# Fitting an antibody Fv to a bacterial CPCC domain

This site posed a problem of mixed chemistry. Acidic side chains and exposed backbone, which are costly to bury without polar partners, lay beside aromatic and aliphatic groups suited to close nonpolar contact. The target was a bacterial cysteine-rich CPCC domain-containing protein, and the binder was an antibody Fv.

Target sequence: MYPCQCCGYLTLGENTRDTYEICDVCFWEDDVVQNYDPNFSGGANDPSLNDAKNNYIKYKVADKKNKKFVRNPYSHEIPKK

Starting Fv: VH: QVQLVQSGAEVKKPGSSVKVSCKVSGGSFRNYAINWVRQAPGQGLEWMGRIITVPGSGNYAQKFQGRVTITADESTSTAYMELSSLRSEDTAVYYCARPEAGQGLGIWGQGTMVTVSS VL: DIQMTQSPSSLSASVGDRVTITCQASQDILKFVNWYQHKPGKAPNLLISDASKLQTGVPSRFSGSGSGTHFTFTISSLQPEDIATYYCQHPYGKSSWTFGQGTKLEIK

Predicted starting complex, target first:
């Protein structure tokens, strides 16, 4: 399991970058362009990666429209110190 | 291993609709968008749209806006593409596809031939 | 929207030849180009991602390079099983994953 670029939890199965995998915790889609340019909005995700990180801090989701579909991380998804 | 299995070939009349299914097995359904791509005879590959299976949000190429609806049923791990107001130029092979760890569309269905004829 | 233009539209080559196909993007897309092979009667097959990253199981005679707006795809020594149409593609946003128009490759 590899960390999601948005929320940091270990929710990605194959690779931490450019996988197009959708994180179950924050619903960030792992988009190649938005990973390269964290301020690029309108990729696979409407918010940029940096905006999605701020949204996760405030609302526990990458994009507010997806709030009802997210979940809390499981204990094994929390990175060790 | 992940497989995408599509419904069988269809023959349709102009003005009707077609709905093609794409069942995902051997892997996660909800963690990847399901994409739809077609190829008409003598033409190139054409991306039609995709669905994020939860919450069920579709995104469509401008050319198909208003005629295509892409949906998903998580309980059966099946995505659907419905194309309405069919014309003879909609005769094509329709594919579903999703990303793989190779960062492009790495996993494809076998294709569904749709023939539109009077 | 980003347009992807391939050159040539078709070509014929002999077994053993070096084959080069180009793809031009209408704006700077860095290295974010994928290359696909599509054989008649089969689903498309992803060969290369990120301009040059060879996918698992793809023969080493296939390669890609480029950045910005100009990209190349090369078969170093053409084999009979390489008869196909080849496509470049840029993953652009959620509403357009634009393919080039394709390059049909035939054996002389």
């Amino acid at each position: 399991m590899y960390p999601c670029q948005c929320c940091g939890y270990l929710t990605l199965g194959e690779n931490t970058r450019d996988t197009y995998e959708i994180c179950d915790v924050c619903f960030w889609e792992d988009d190649v362009v938005q990973n390269y340019d964290p301020n690029f909005s309108g990729g696979a995700n409407d918010p940029s990666l940096n905006d999605a990180k701020n949204n996760y801090i405030k609302y526990k989701v990458a994009d507010k429209k997806n709030k009802k579909f997210v979940r809390n991380p499981y204990s094994h998804e929390i990175p060790k110190k | 291993q992940v497989q995408l299995v599509q419904s069988g070939a269809e023959v349709k009349k102009p003005g009707s609709s077609v709905k093609v299914s794409c069942k995902v097995s051997g892997g996660s359904f909800r963690n990847y968008a399901i994409n739809w791509v077609r190829q008409a005879p003598g033409q190139g590959l054409e991306w039609m749209g995709r669905i994020i299976t939860v919450p069920g949000s579709g995104n469509y190429a401008q050319k198909f806006q208003g005629r295509v609806t892409i949906t998903a049923d998580e309980s059966t791990s099946t995505a659907y593409m419905e194309l309405s107001s069919l014309r003879s130029e909609d005769t094509a092979v329709y594919y579903c596809a999703r990303p793989e760890a190779g960062q492009g569309l790495g996993i494809w269905g076998q294709g569904t031939m749709v023939t539109v004829s009077s | 929207d980003i347009q992807m233009t391939q050159s040539p539209s078709s070509l014929s080559a002999s077994v053993g030849d070096r084959v080069t196909i180009t793809c031009q993007a209408s704006q700077d897309i860095l290295k974010f180009v994928n290359w696909y092979q599509h054989k008649p009667g089969k689903a498309p097959n992803l060969l290369i991602s990120d301009a040059s990253k060879l996918q698992t199981g793809v023969p080493s005679r296939f390669s890609g390079s480029g950045s910005g707006t100009h990209f190349t795809f090369t078969i170093s020594s053409l084999q009979p099983e390489d008869i196909a149409t080849y496509y470049c593609q840029h993953p652009y946003g959620k509403s357009s994953w634009t393919f080039g128009q394709g390059t049909k490759l035939e054996i002389k």

All structures and binding effects here came from a prediction model's assessment of the interface, and none were measured. Numbering is sequential along each chain. Antibody residues are marked heavy or light, and unmarked residues belong to the target.

## 1. Heavy N31L

In the starting design, the first running best, heavy N31 of CDR-H1 hydrogen-bonded to D24 and the backbone of I22. Predicted binding was weaker with leucine. It kept the backbone-to-backbone bond with I22 and lay against E21, but the side-chain hydrogen bonds vanished, as did the contact of heavy Q103 with D18. Leucine probably covered polar groups that it could not satisfy.

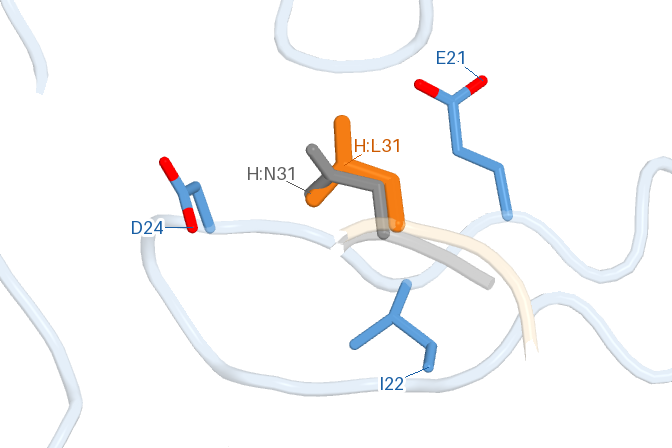
Heavy N31L beside E21, I22 and D24, with the old side chain gray, the new one orange and target residues blue. The close-ups each come from a single predicted structure, whose polar contacts are dashed; a bond that most other predictions lack is treated as absent in the text.

## 2. Heavy R50L

Heavy R50 in CDR-H2 formed a salt bridge with E29 and a hydrogen bond to the backbone of A44. The swap was strongly disfavored by the calculation. The model could no longer place the antibody reliably, leaving no new contacts to interpret. Leucine lacks arginine's charge, reach and hydrogen-bond donors, so an anchor was probably lost.

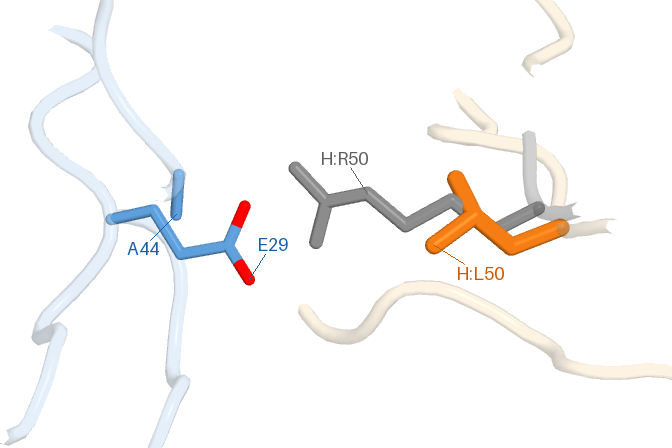
Heavy R50L with target residues E29 and A44.

## 3. Light K94R

Light K94 in CDR-L3 bonded backbone to backbone with G43, rested on A44 and formed a salt bridge with D46, close to the like charge of K65. Arginine left predicted binding about the same and was not kept. The G43 bond disappeared, the other contacts persisted, and light Y92 reached V33. Either cation seemed to serve.

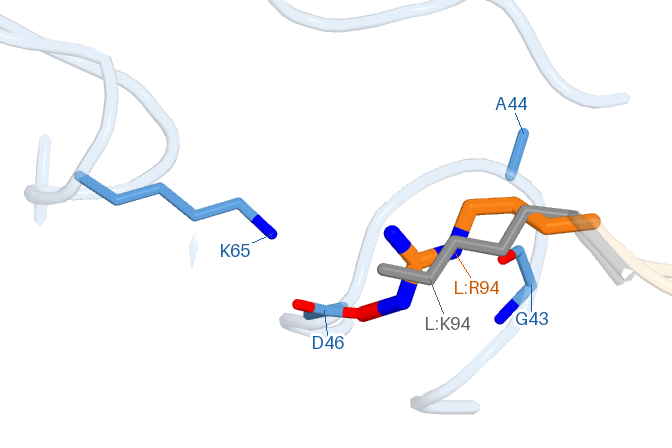
Light K94R among G43, A44, D46 and K65.

## 4. Heavy R30H + heavy P99Q

Heavy R30 in CDR-H1 paired with the charge of D24, while heavy P99 in CDR-H3 sat against Y20. Together the swaps brought a large predicted loss, and the binding geometry became uncertain. Mostly neutral histidine may have given up the salt bridge, and glutamine may have suited the aromatic ring poorly, but their effects could not be separated.

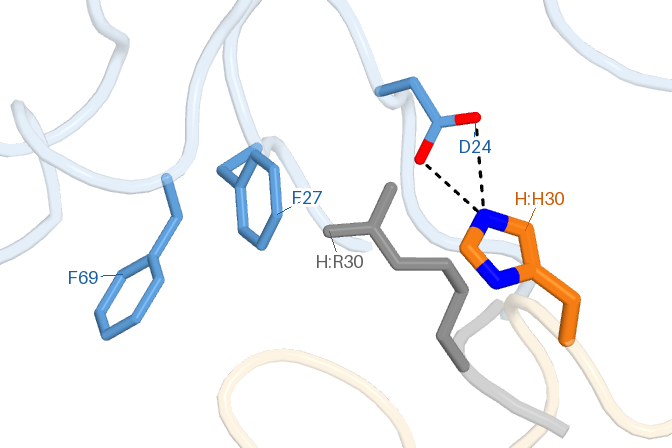
Heavy R30H, one of the paired swaps, with D24, F27 and F69.

## 5. Heavy Y32G

The ring of heavy Y32 in CDR-H1 lay against Y20 and E21. The glycine variant was expected to be a much weaker binder, and no dependable arrangement of the complex emerged. Removing the whole side chain probably left a gap against this target strand and loosened the antibody loop.

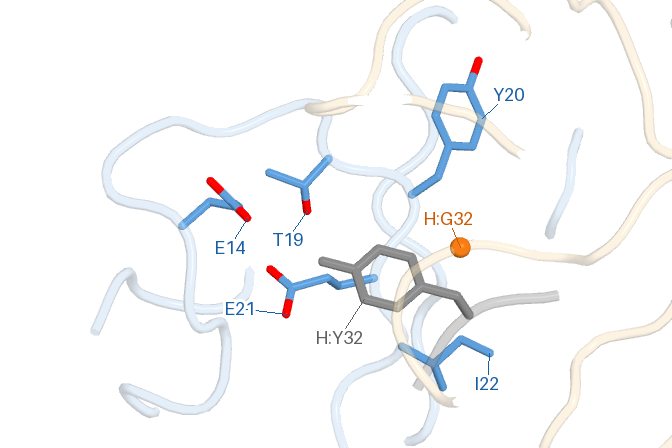
Heavy Y32G near E14, T19, Y20, E21 and I22.

## 6. Heavy A101D + light F32L

Heavy A101 in CDR-H3 touched E14, and light F32 in CDR-L1 covered the helical residues V32, V33 and Y36. The pair was computed to be roughly neutral and was set aside. Aspartate put a like charge near E14, and leucine retained V32 and V33 but lost Y36. Heavy Q103 and light D50 both lost their proximity to D18. Relief of repulsion between light D50 and D18 may have offset the costs.

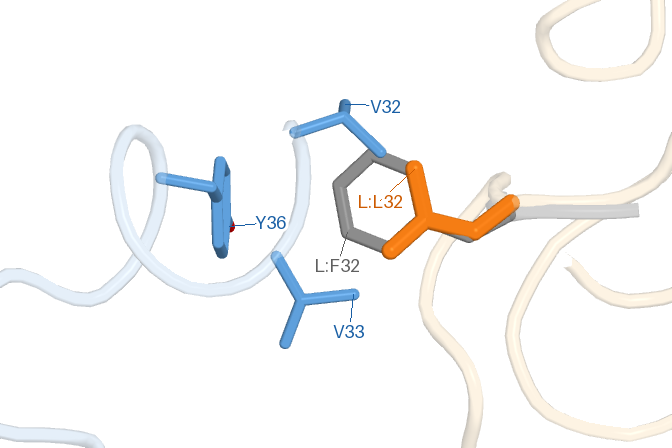
Light F32L, one of the paired swaps, with V32, V33 and Y36.

## 7. Heavy I52V + light L30V

Heavy I52 in CDR-H2 contacted I22, and light L30 in CDR-L1 contacted Y36. The calculation favored this variant, which became the running best. Each valine kept its predecessor's partner, so the contacts did not explain the gain. Smaller hydrophobic groups may have fitted with less strain, though neither swap was tested alone.

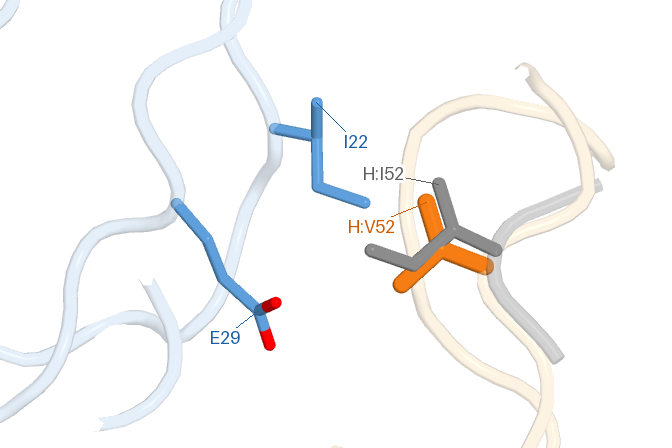
Heavy I52V, one of the paired swaps, with I22 and E29.

## 8. Heavy P55T

Heavy P55 in CDR-H2 leaned on F69. Predicted binding was stronger with threonine, and the swap joined the running best. Heavy T55 touched both F27 and F69, while heavy Q103 gained contact with V32. A branched side chain on a freer backbone probably let the loop settle across both rings.

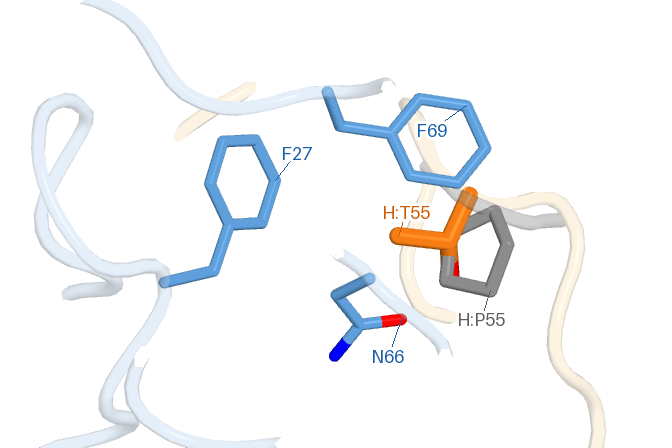
Heavy P55T beside F27, N66 and F69.

## 9. Heavy Q103L

Heavy Q103 in CDR-H3 now lay against D18 and V32. Leucine was computed to be unfavorable, so glutamine stayed. The partners were unchanged, which pointed to chemistry as the likely cause: leucine suits V32, but an amide is a better neighbor for the carboxylate of D18.

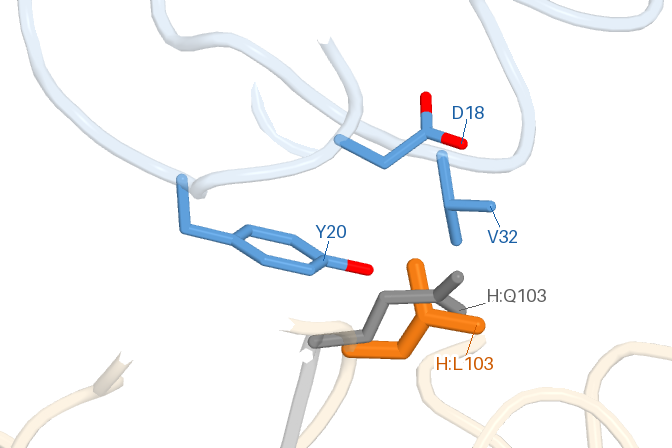
Heavy Q103L with D18, Y20 and V32.

## 10. Heavy R98D + heavy P99Y

In CDR-H3, heavy R98 only grazed E14, and heavy P99 rested on Y20. Changing both produced no clear predicted gain or loss, and neither was kept. Aspartate found no lasting partner, while tyrosine maintained the Y20 contact. Heavy Q103 traded V32 for a hydrogen bond to the backbone of R17, light D50 approached D18, and light K94 left A44. Proline was evidently replaceable in this pairing, perhaps because another ring could meet Y20.

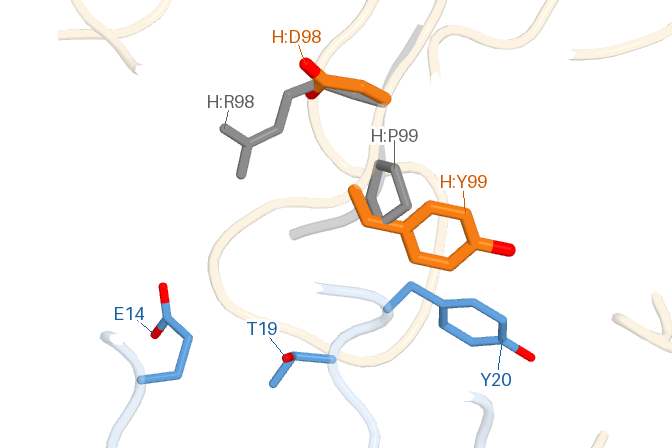
Heavy R98D + heavy P99Y near E14, T19 and Y20.

## 11. Heavy V54P

Heavy V54 in CDR-H2 touched both F27 and F69. With proline, the Fv was expected to be a weaker binder. Only the F27 contact survived at this position, and heavy V52 separated from I22. Proline restricts the backbone and removes its amide hydrogen, which may have distorted the loop.

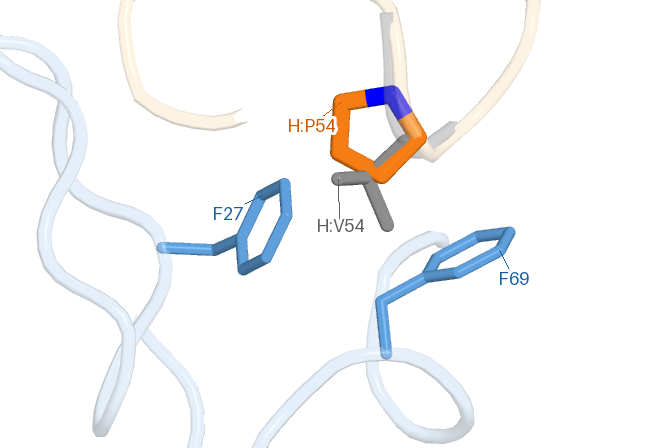
Heavy V54P with F27 and F69.

## 12. Heavy Y32R

In the running best, heavy Y32 hydrogen-bonded to E14 as well as lying against Y20 and E21. The calculation showed no real preference for arginine, and tyrosine was retained. Arginine formed salt bridges with E14 and E21 and bonded to the backbone of T19, but lost Y20. Heavy N31 also lost its side-chain bonds to I22 and D24, light K94 left A44, and heavy E100 came near the like charge of E14. These changes probably cancelled out. Taken with the glycine variant, this suggested a need for a large side chain, though not necessarily an aromatic one.

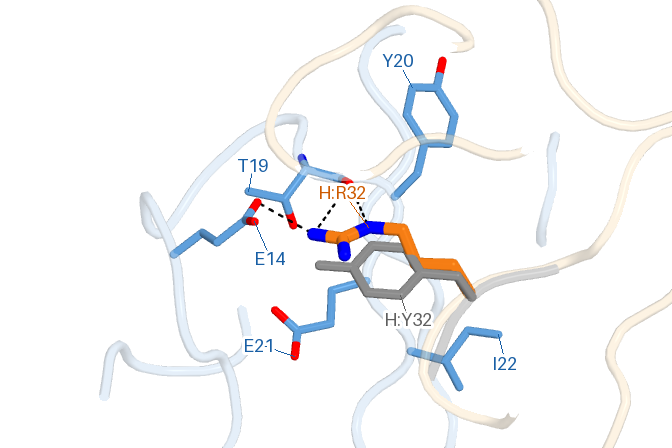
Heavy Y32R among E14, T19, Y20, E21 and I22.

## 13. Heavy V54A

This swap shortened heavy V54, the neighbor of F27 and F69. Predicted binding was essentially unchanged, and valine stayed. Like proline, alanine kept F27 and lost F69, while heavy V52 lost I22. Since the same contact losses were tolerated here, proline's penalty more likely came from its backbone constraints.

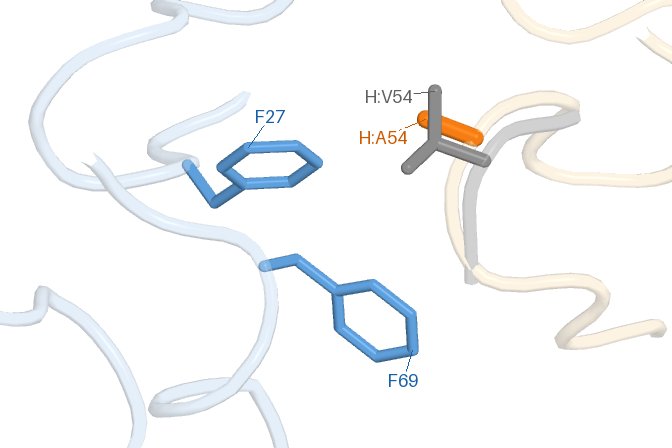
Heavy V54A with F27 and F69.

## 14. Light P91V

Light P91 in CDR-L3 made a hydrogen bond to Y20 through its backbone. Valine gave a predicted gain and entered the running best. It only brushed Y20, V32 and V33, while light K94 gained a backbone-to-backbone bond with G42 and lost contact with A44. With so little direct contact, the benefit may have come from letting the loop reposition.

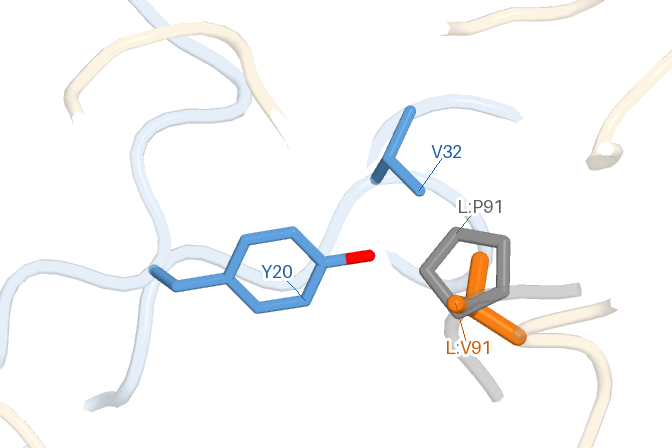
Light P91V near Y20 and V32.

## 15. Heavy S57V

Heavy S57 in CDR-H2 had no persistent contact with the target. Valine was computed to be neutral and was not adopted. It found no steady partner either, probably being too short to reach the surface.

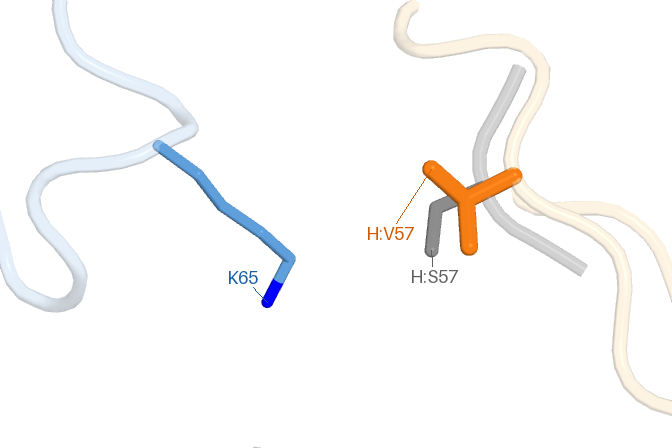
Heavy S57V with target residue K65.

## 16. Heavy S57Y

Here tyrosine replaced the same unengaged heavy S57. Predicted binding again stayed about level, and serine remained. Tyrosine did reach K65, lying against it and hydrogen-bonding to its backbone. Such a contact at the edge of the site may have gained little over interactions with water.

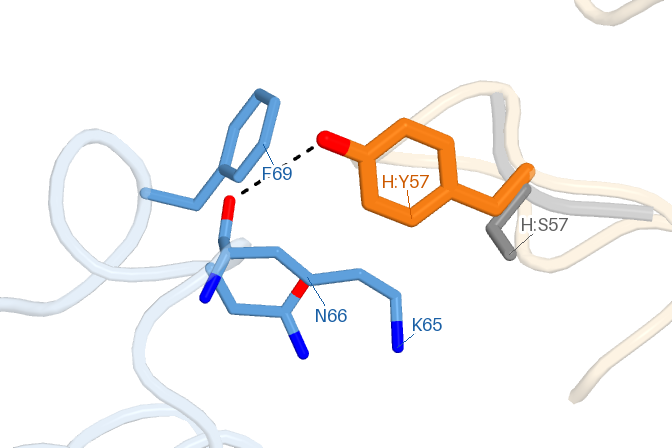
Heavy S57Y beside K65, N66 and F69.

## The resulting design

The best design overall carried heavy I52V + heavy P55T + light L30V + light P91V. Its predicted binding was much stronger than that of the starting Fv, and its interface was modelled with confidence.

Final Fv: VH: QVQLVQSGAEVKKPGSSVKVSCKVSGGSFRNYAINWVRQAPGQGLEWMGRIVTVTGSGNYAQKFQGRVTITADESTSTAYMELSSLRSEDTAVYYCARPEAGQGLGIWGQGTMVTVSS VL: DIQMTQSPSSLSASVGDRVTITCQASQDIVKFVNWYQHKPGKAPNLLISDASKLQTGVPSRFSGSGSGTHFTFTISSLQPEDIATYYCQHVYGKSSWTFGQGTKLEIK

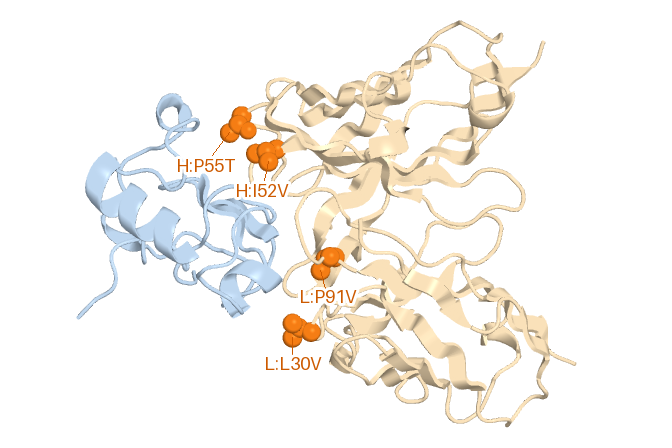
The final complex, with the target pale blue, the binder pale orange and side chains that differ from the start as orange spheres.

## What this target wants

The predictions favored polar partners along the acidic strands and loops: arginine at heavy 50 for E29, and asparagine at heavy 31 for D24 and the I22 backbone. Heavy R30 also paired with D24, though its value was never isolated, and heavy R98 paired with E14 in the final model. Heavy 32 called for a large side chain capable of hydrogen bonding, with tyrosine and arginine about equal.

On the nonpolar patches, the predictions favored compact, branched residues: valines at heavy 52 and light 30, tested together, for I22 and Y36, and threonine at heavy 55 beside heavy V54 for F27 and F69. Rings completed the interface, with heavy P99 and light W97 against Y20, light F32 over V32, V33 and Y36, and light Y92 against V33 and F40. Valine was preferred to proline at light 91, in the loop where light K94 bonded to the G42 backbone.

The calculation argued against leucine in place of the polar residues at heavy 31, 50 and 103, glycine at heavy 32, proline at heavy 54, and heavy R30H + heavy P99Q as a pair. Extra contacts alone were no guarantee of a predicted gain, whether they lay at the edge of the site or came at the expense of neighboring hydrogen bonds.